Refining a nanobody against bovine peptidoglycan recognition protein 1

The target was the N-acetylmuramoyl-L-alanine amidase domain of peptidoglycan recognition protein 1 from Bos taurus.

Target sequence: QPVRYVVVSHTAGSVCNTPASCQRQAQNVQYYHVRERGWCDVGYNFLIGEDGLVYEGRGWNTLGAHSGPTWNPIAIGISFMGNYMHRVPPASALRAAQSLLACGAARGYLTPNYEVKGHRDVQQTLSPG

Starting nanobody, numbered sequentially along the chain: QVQLQESGGGLVQPGGSLRLSCAASGGSLSGYYMSWVRQAPGEGREWVSSIRWSDGRTFYADSVKGRFTIARDNVKNTLYLLMDSLKSDDTAVYYCAKEAGIFGGLFYDHWGQGTQVTVSS

All structures and binding outcomes here are predictions, with no experimental measurements behind them.

The first candidate carried Phe103Lys in the binder's CDR3 loop, and the modelled interface improved. Phenylalanine had rested against target Gln30, Asp41, Val42 and Gly57, whereas lysine lay against target Arg58 and hydrogen-bonded to Thr62. A flexible side chain with a polar tip may have suited this largely polar surface better than an aromatic ring. The swap was kept in the parent sequence, the best design so far and the basis for the next candidate.

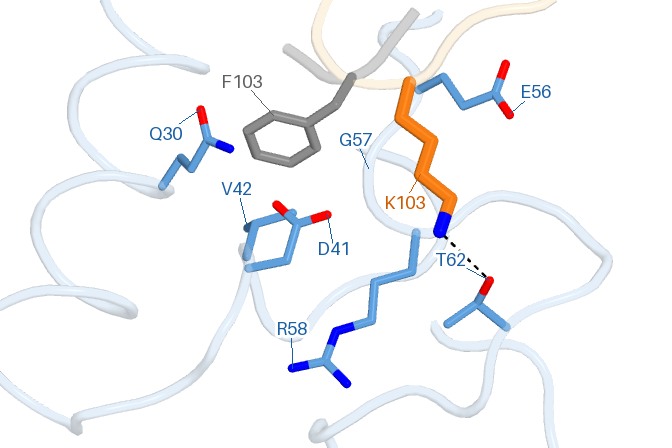
Phe103Lys, with the old side chain in gray, the new one in orange and target residues including Asp41, Arg58 and Thr62 in blue. Throughout, dashed lines are the polar contacts of just the one model drawn; the discussion ignores those that don't recur across predictions.

With Leu106Glu, also in CDR3, the modelled interaction became much weaker. Leucine had packed against target Leu53 and Tyr55, but the glutamate variant could not be placed on the target with confidence. Burying a charge against hydrophobic side chains is costly, which probably explains the loss. Leu106 stayed.

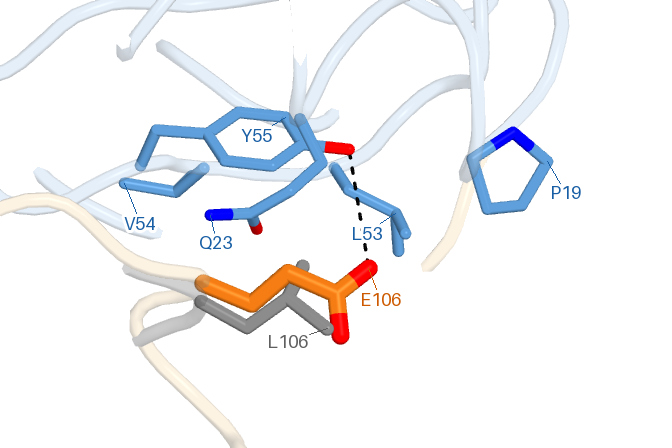
Leu106Glu beside target Leu53, Val54 and Tyr55.

Ser28Thr in CDR1 left the modelled interface essentially unchanged. Neither serine nor threonine made a consistent contact with the target, so the extra methyl group had no evident partner. The swap was not kept.

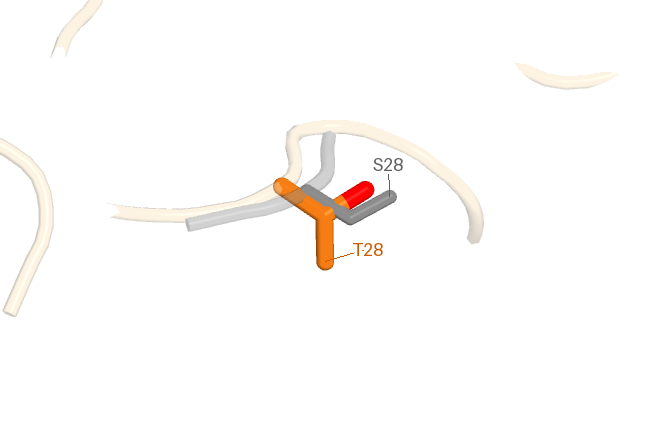
Ser28Thr, with no target residue near enough to be drawn.

The next candidate had Tyr33Trp in CDR1, and the modelled interaction held about steady. Both rings lay against target Arg107. Aromatic faces pair well with arginine, but the larger indole apparently added nothing useful, and the parent sequence retained tyrosine.

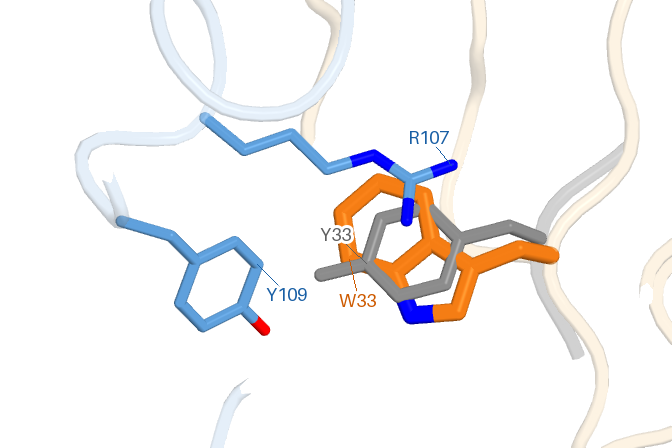
Tyr33Trp with target Arg107 and Tyr109.

Phe59Gln in CDR2 made little difference to the modelled interface. Glutamine preserved the packing against target Ala106 and Arg107 and added a hydrogen bond to the latter. Elsewhere, binder Arg57 bonded to the backbone of target Arg107, and binder Glu43 settled against target Arg95. New polar contacts may only have repaid the cost of displacing water. Phe59 remained.

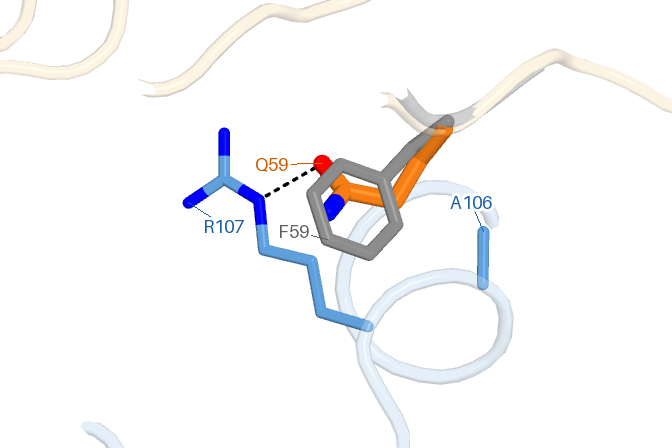
Phe59Gln next to target Ala106 and Arg107.

When Phe107Met was made in CDR3, the modelled interface deteriorated. Methionine kept the main-chain hydrogen bond with target Val54 and still touched Val54 and Leu100, but it lost the contact with target Phe46. The broad, rigid ring probably filled this hydrophobic site better than a flexible chain, and it was retained.

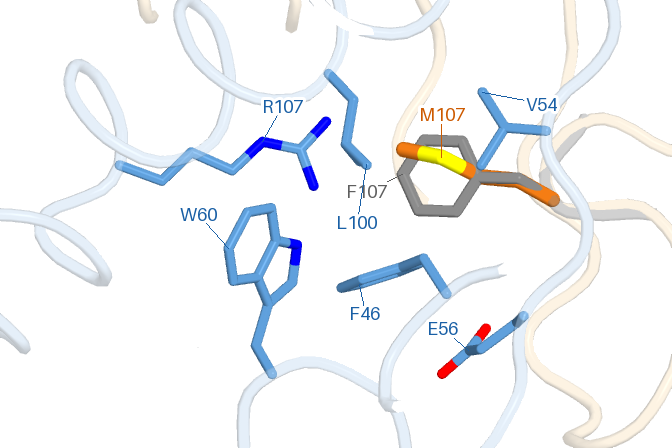
Phe107Met among target residues including Phe46, Val54 and Leu100.

After Gly105Tyr in CDR3, the modelled interaction was about as strong as before. The backbone hydrogen bond with target Glu56 survived, the new ring reached target Gln23, and binder Phe107 gained contact with Glu56. In the binder's framework, however, Arg45 lost its hydrogen bond to target Ser99, and Trp47 its packing there. Gains and losses may have cancelled, and glycine stayed.

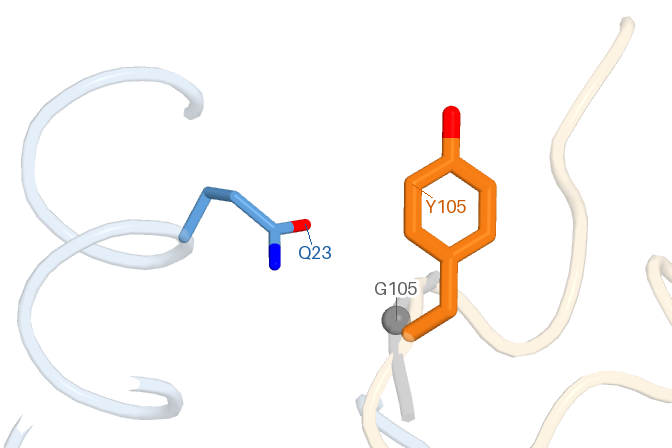
Gly105Tyr near target Gln23.

Ile102Gly, another CDR3 swap, made the modelled interaction stronger. Isoleucine had only grazed target Glu56, whereas glycine hydrogen-bonded to it through the backbone. The gain came even though binder Lys103 lost its bond to target Thr62. Glycine can adopt backbone angles that are difficult for a branched residue, and this may have let the loop settle against the target. Gly102 joined the parent sequence.

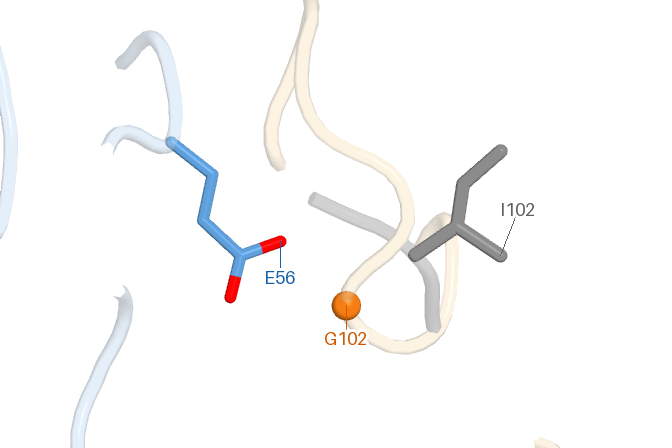
Ile102Gly beside target Glu56.

In the candidate bearing Lys103Ser, the modelled interface deteriorated sharply. By this stage the lysine made only a glancing contact with target Glu56, yet with serine no reliable arrangement of the complex emerged. The contacts do not explain so large an effect. Lys103 was kept.

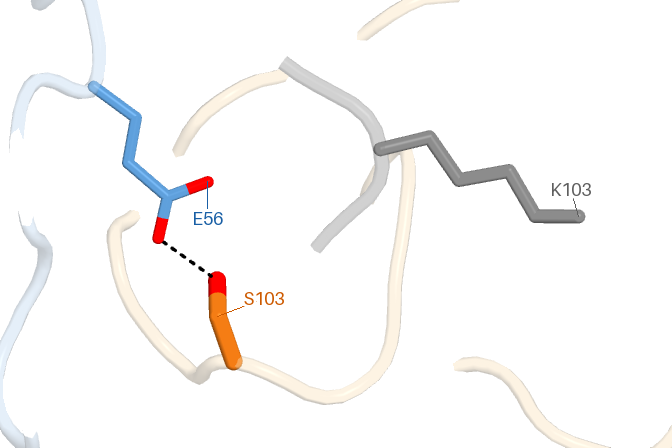
Lys103Ser and target Glu56, with the old binder overlaid on the new pose.

Glu99Asp shortened an acidic side chain in CDR3, and the modelled interaction became far weaker. Glutamate had formed a salt bridge with target Arg107; with aspartate, the binder's placement was uncertain. Since the charge was the same, the reach of the side chain probably mattered. The swap was discarded.

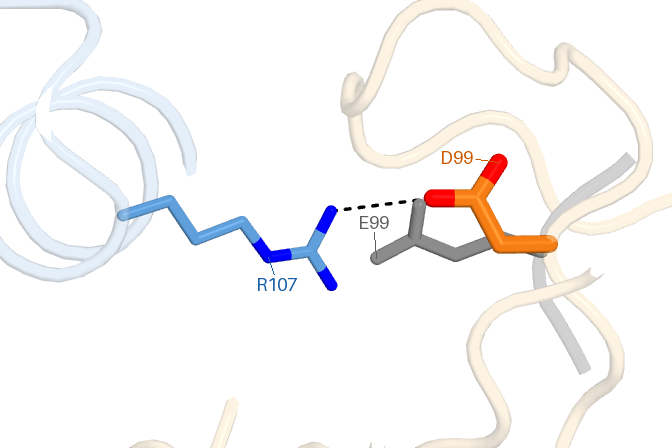
Glu99Asp with target Arg107.

With Gly102Pro, the modelled interface deteriorated. Glycine's backbone hydrogen bond to target Glu56 gave way to a marginal contact. Proline has no amide hydrogen to donate and restricts the backbone, and either property could have undone what glycine allowed. The parent sequence kept Gly102.

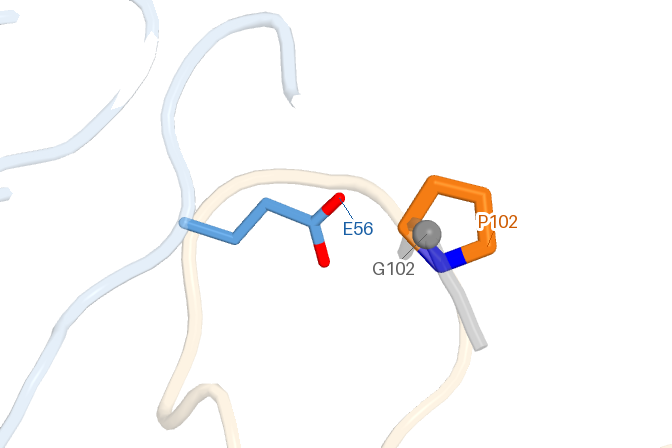
Gly102Pro next to target Glu56.

Gly104Arg placed a long, basic side chain in CDR3, and the modelled interface improved. In the parent sequence, this glycine had scarcely met target Glu56. Arginine formed a salt bridge with target Asp41, hydrogen-bonded to Gln30 and to the backbone of Glu56 and Gly57, and rested against Gly57. Its positive guanidinium group can donate hydrogen bonds in several directions, which appears to have suited this oxygen-rich patch. Arg104 was carried forward.

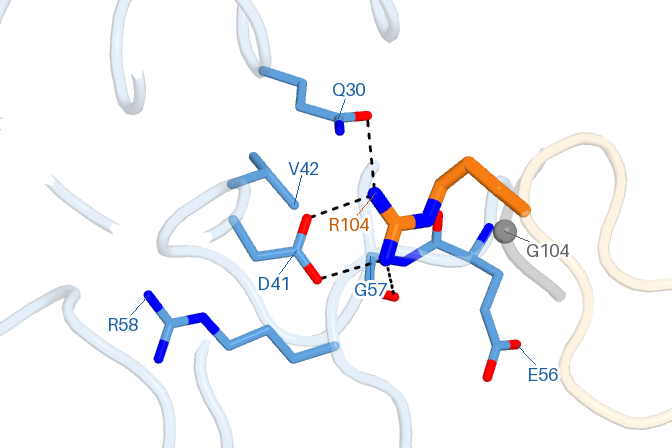
Gly104Arg among target residues including Gln30, Asp41, Glu56 and Gly57.

Arg104Ser followed, and the modelled interaction grew weaker. Serine hydrogen-bonded to target Gln30 and Asp41 and made main-chain bonds with Glu56 and Gly57, while binder Glu46 gained a salt bridge to target Arg95. These apparently could not replace arginine's charge pairing with Asp41 and its packing against Gly57. Arginine stayed.

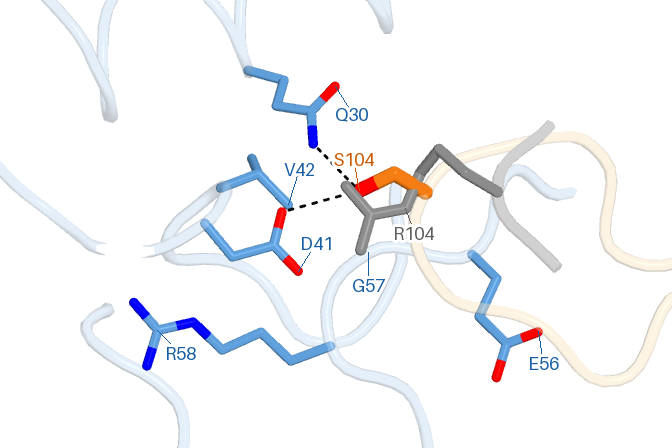
Arg104Ser with target Gln30, Asp41, Glu56 and Gly57.

The swap Leu106Gly caused the modelled interface to deteriorate. Where leucine had covered target Leu53 and Tyr55, glycine merely brushed Val54 and Tyr55. Together with the earlier glutamate result, this suggested that the site needed hydrophobic bulk as well as an absence of charge. Leucine was retained.

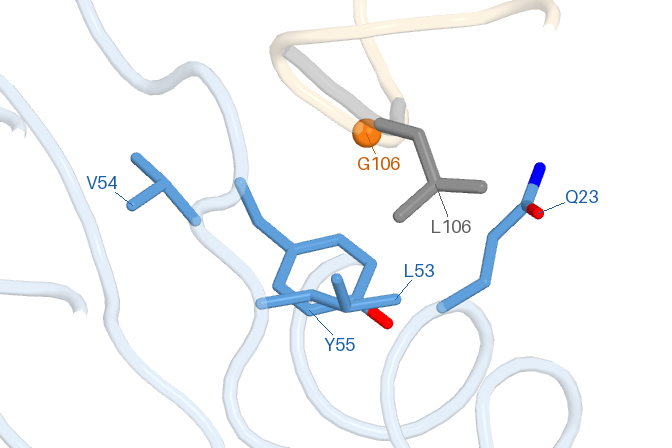
Leu106Gly near target Leu53, Val54 and Tyr55.

For Glu99Trp, the modelled interaction was much weaker. The swap removed the acid that had paired with target Arg107, and no dependable binding position was found. Tryptophan cannot form a salt bridge, and its bulk may also have been hard to accommodate. The candidate was dropped.

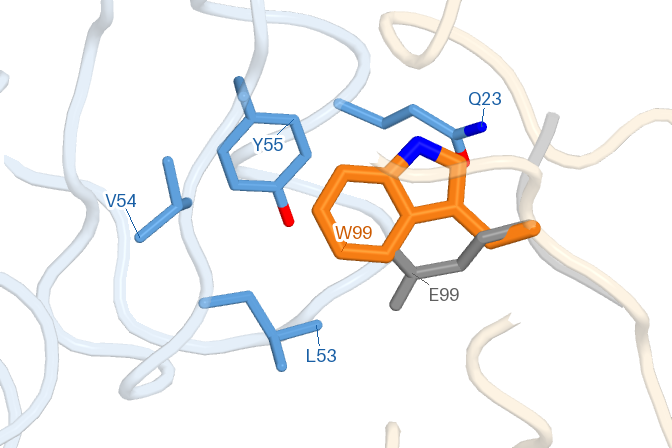
Glu99Trp with target Gln23, Leu53, Val54 and Tyr55, the old binder superimposed on the new pose.

When Arg104Tyr was tried, the modelled interface deteriorated. Tyrosine lay against target Gln30 and Asp41, hydrogen-bonded to Asp41 and made a main-chain bond with Glu56. Binder Lys103 regained its contacts with target Arg58 and Thr62, and binder Glu46 formed a salt bridge with target Arg95. As with serine, these gains seemed insufficient to replace a positive charge beside Asp41, and Arg104 remained.

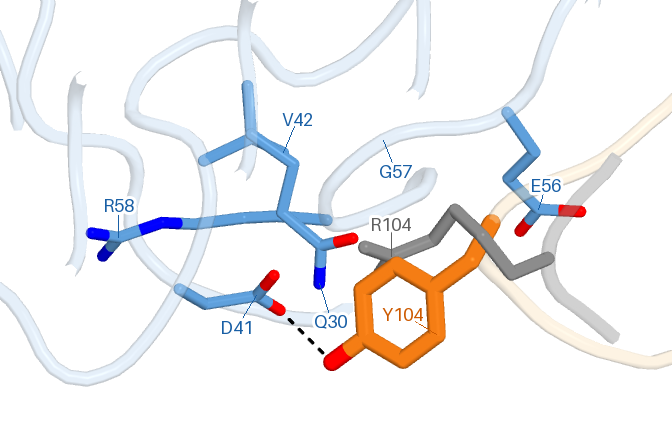
Arg104Tyr beside target Gln30, Asp41 and Glu56.

Glu99Val led to a far weaker modelled interaction. Short, nonpolar valine offered nothing in place of the salt bridge to target Arg107, and the complex could not be modelled with confidence. Along with aspartate and tryptophan, it pointed to a need for both the charge and the length of glutamate, which was kept.

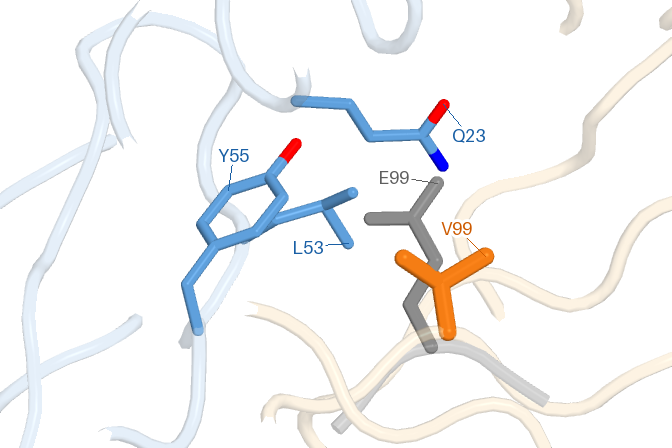
Glu99Val with target Gln23, Leu53 and Tyr55, the old binder laid over the new pose.

With Gly105Lys, the modelled interface deteriorated greatly. Lysine kept the backbone bond with target Glu56 and formed a salt bridge with Asp41. Meanwhile, binder Arg104 lost its own bridge to Asp41 and its hydrogen bonds to target Gln30 and the Glu56 backbone. New contacts from Arg104 to target Gln23 and from binder Trp111 to target Leu53 did not compensate. Tyrosine had been tolerated here, although before Arg104 was present, so competition between neighbouring positive charges seems a likelier cause than size alone. Gly105 stayed.

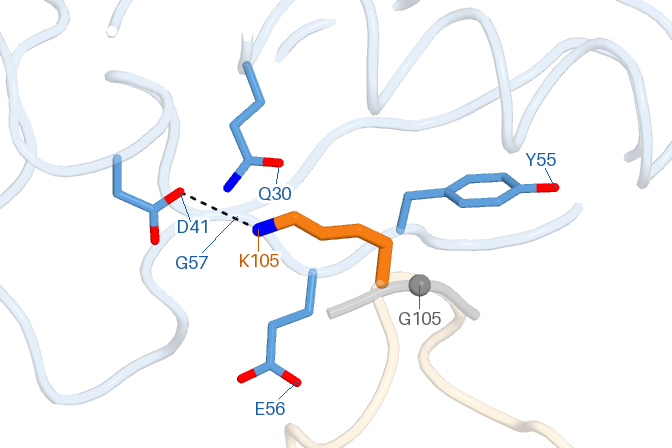
Gly105Lys among target residues including Gln30, Asp41 and Glu56.

Gly102Asp made the modelled interaction weaker. Glycine by now touched target Glu56 only lightly, and aspartate brought a second negative charge close to it. Binder Arg104 lost its hydrogen bonds to target Gln30 and the Glu56 backbone, resting against Gln30 instead, and the salt bridge with target Arg95 passed from binder Glu43 to Glu46. Repulsion, perhaps combined with reduced backbone freedom, may have shifted the loop. The swap was not kept.

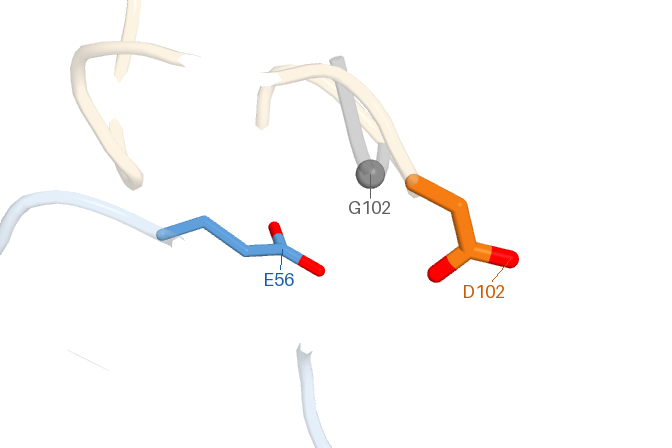
Gly102Asp beside target Glu56.

The best design overall combined Ile102Gly, Phe103Lys and Gly104Arg. Its interface was predicted with confidence, and its modelled interaction was far stronger than that of the starting nanobody.

Final sequence: QVQLQESGGGLVQPGGSLRLSCAASGGSLSGYYMSWVRQAPGEGREWVSSIRWSDGRTFYADSVKGRFTIARDNVKNTLYLLMDSLKSDDTAVYYCAKEAGGKRGLFYDHWGQGTQVTVSS

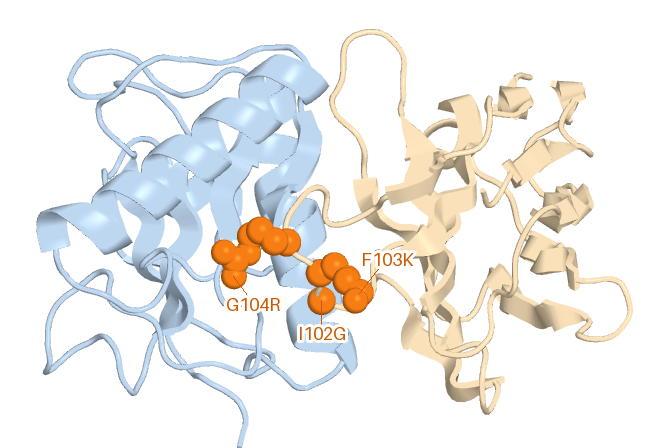
The whole final complex, with the target in pale blue, the binder in pale orange and the changes Ile102Gly, Phe103Lys and Gly104Arg as orange spheres.

Against this target, the predictions favor a CDR3 that combines well-placed charges with hydrophobic packing. Binder position 99 calls for glutamate to reach target Arg107, and position 104 for arginine to engage target Asp41, Gln30 and the nearby backbone. Binder Leu106 covers target Leu53 and Tyr55, while the ring of binder Phe107 meets target Phe46, Val54 and Leu100. The backbones of binder Gly105 and Phe107 pair with the target strand at Glu56 and Val54. Glycine is favored at binder position 102 and lysine at 103, although neither was a main contact in the final model.

Outside CDR3, binder Tyr33, Ser50 and Phe59 surround target Arg107, with tryptophan tolerated at 33 and glutamine at 59. The binder's framework residues Glu43, Arg45, Glu46 and Trp47 meet the target helix from Arg95 to Ala106, but their preferences were not tested.

The predictions argue against shortening or neutralizing binder Glu99, replacing Arg104 with a neutral residue, giving up the leucine at 106 or the ring at 107, and placing serine at 103 or proline at 102. They also disfavor added charges that conflict with their neighbours, such as an acid at 102 beside target Glu56, or a lysine at 105 that may compete with binder Arg104 for target Asp41.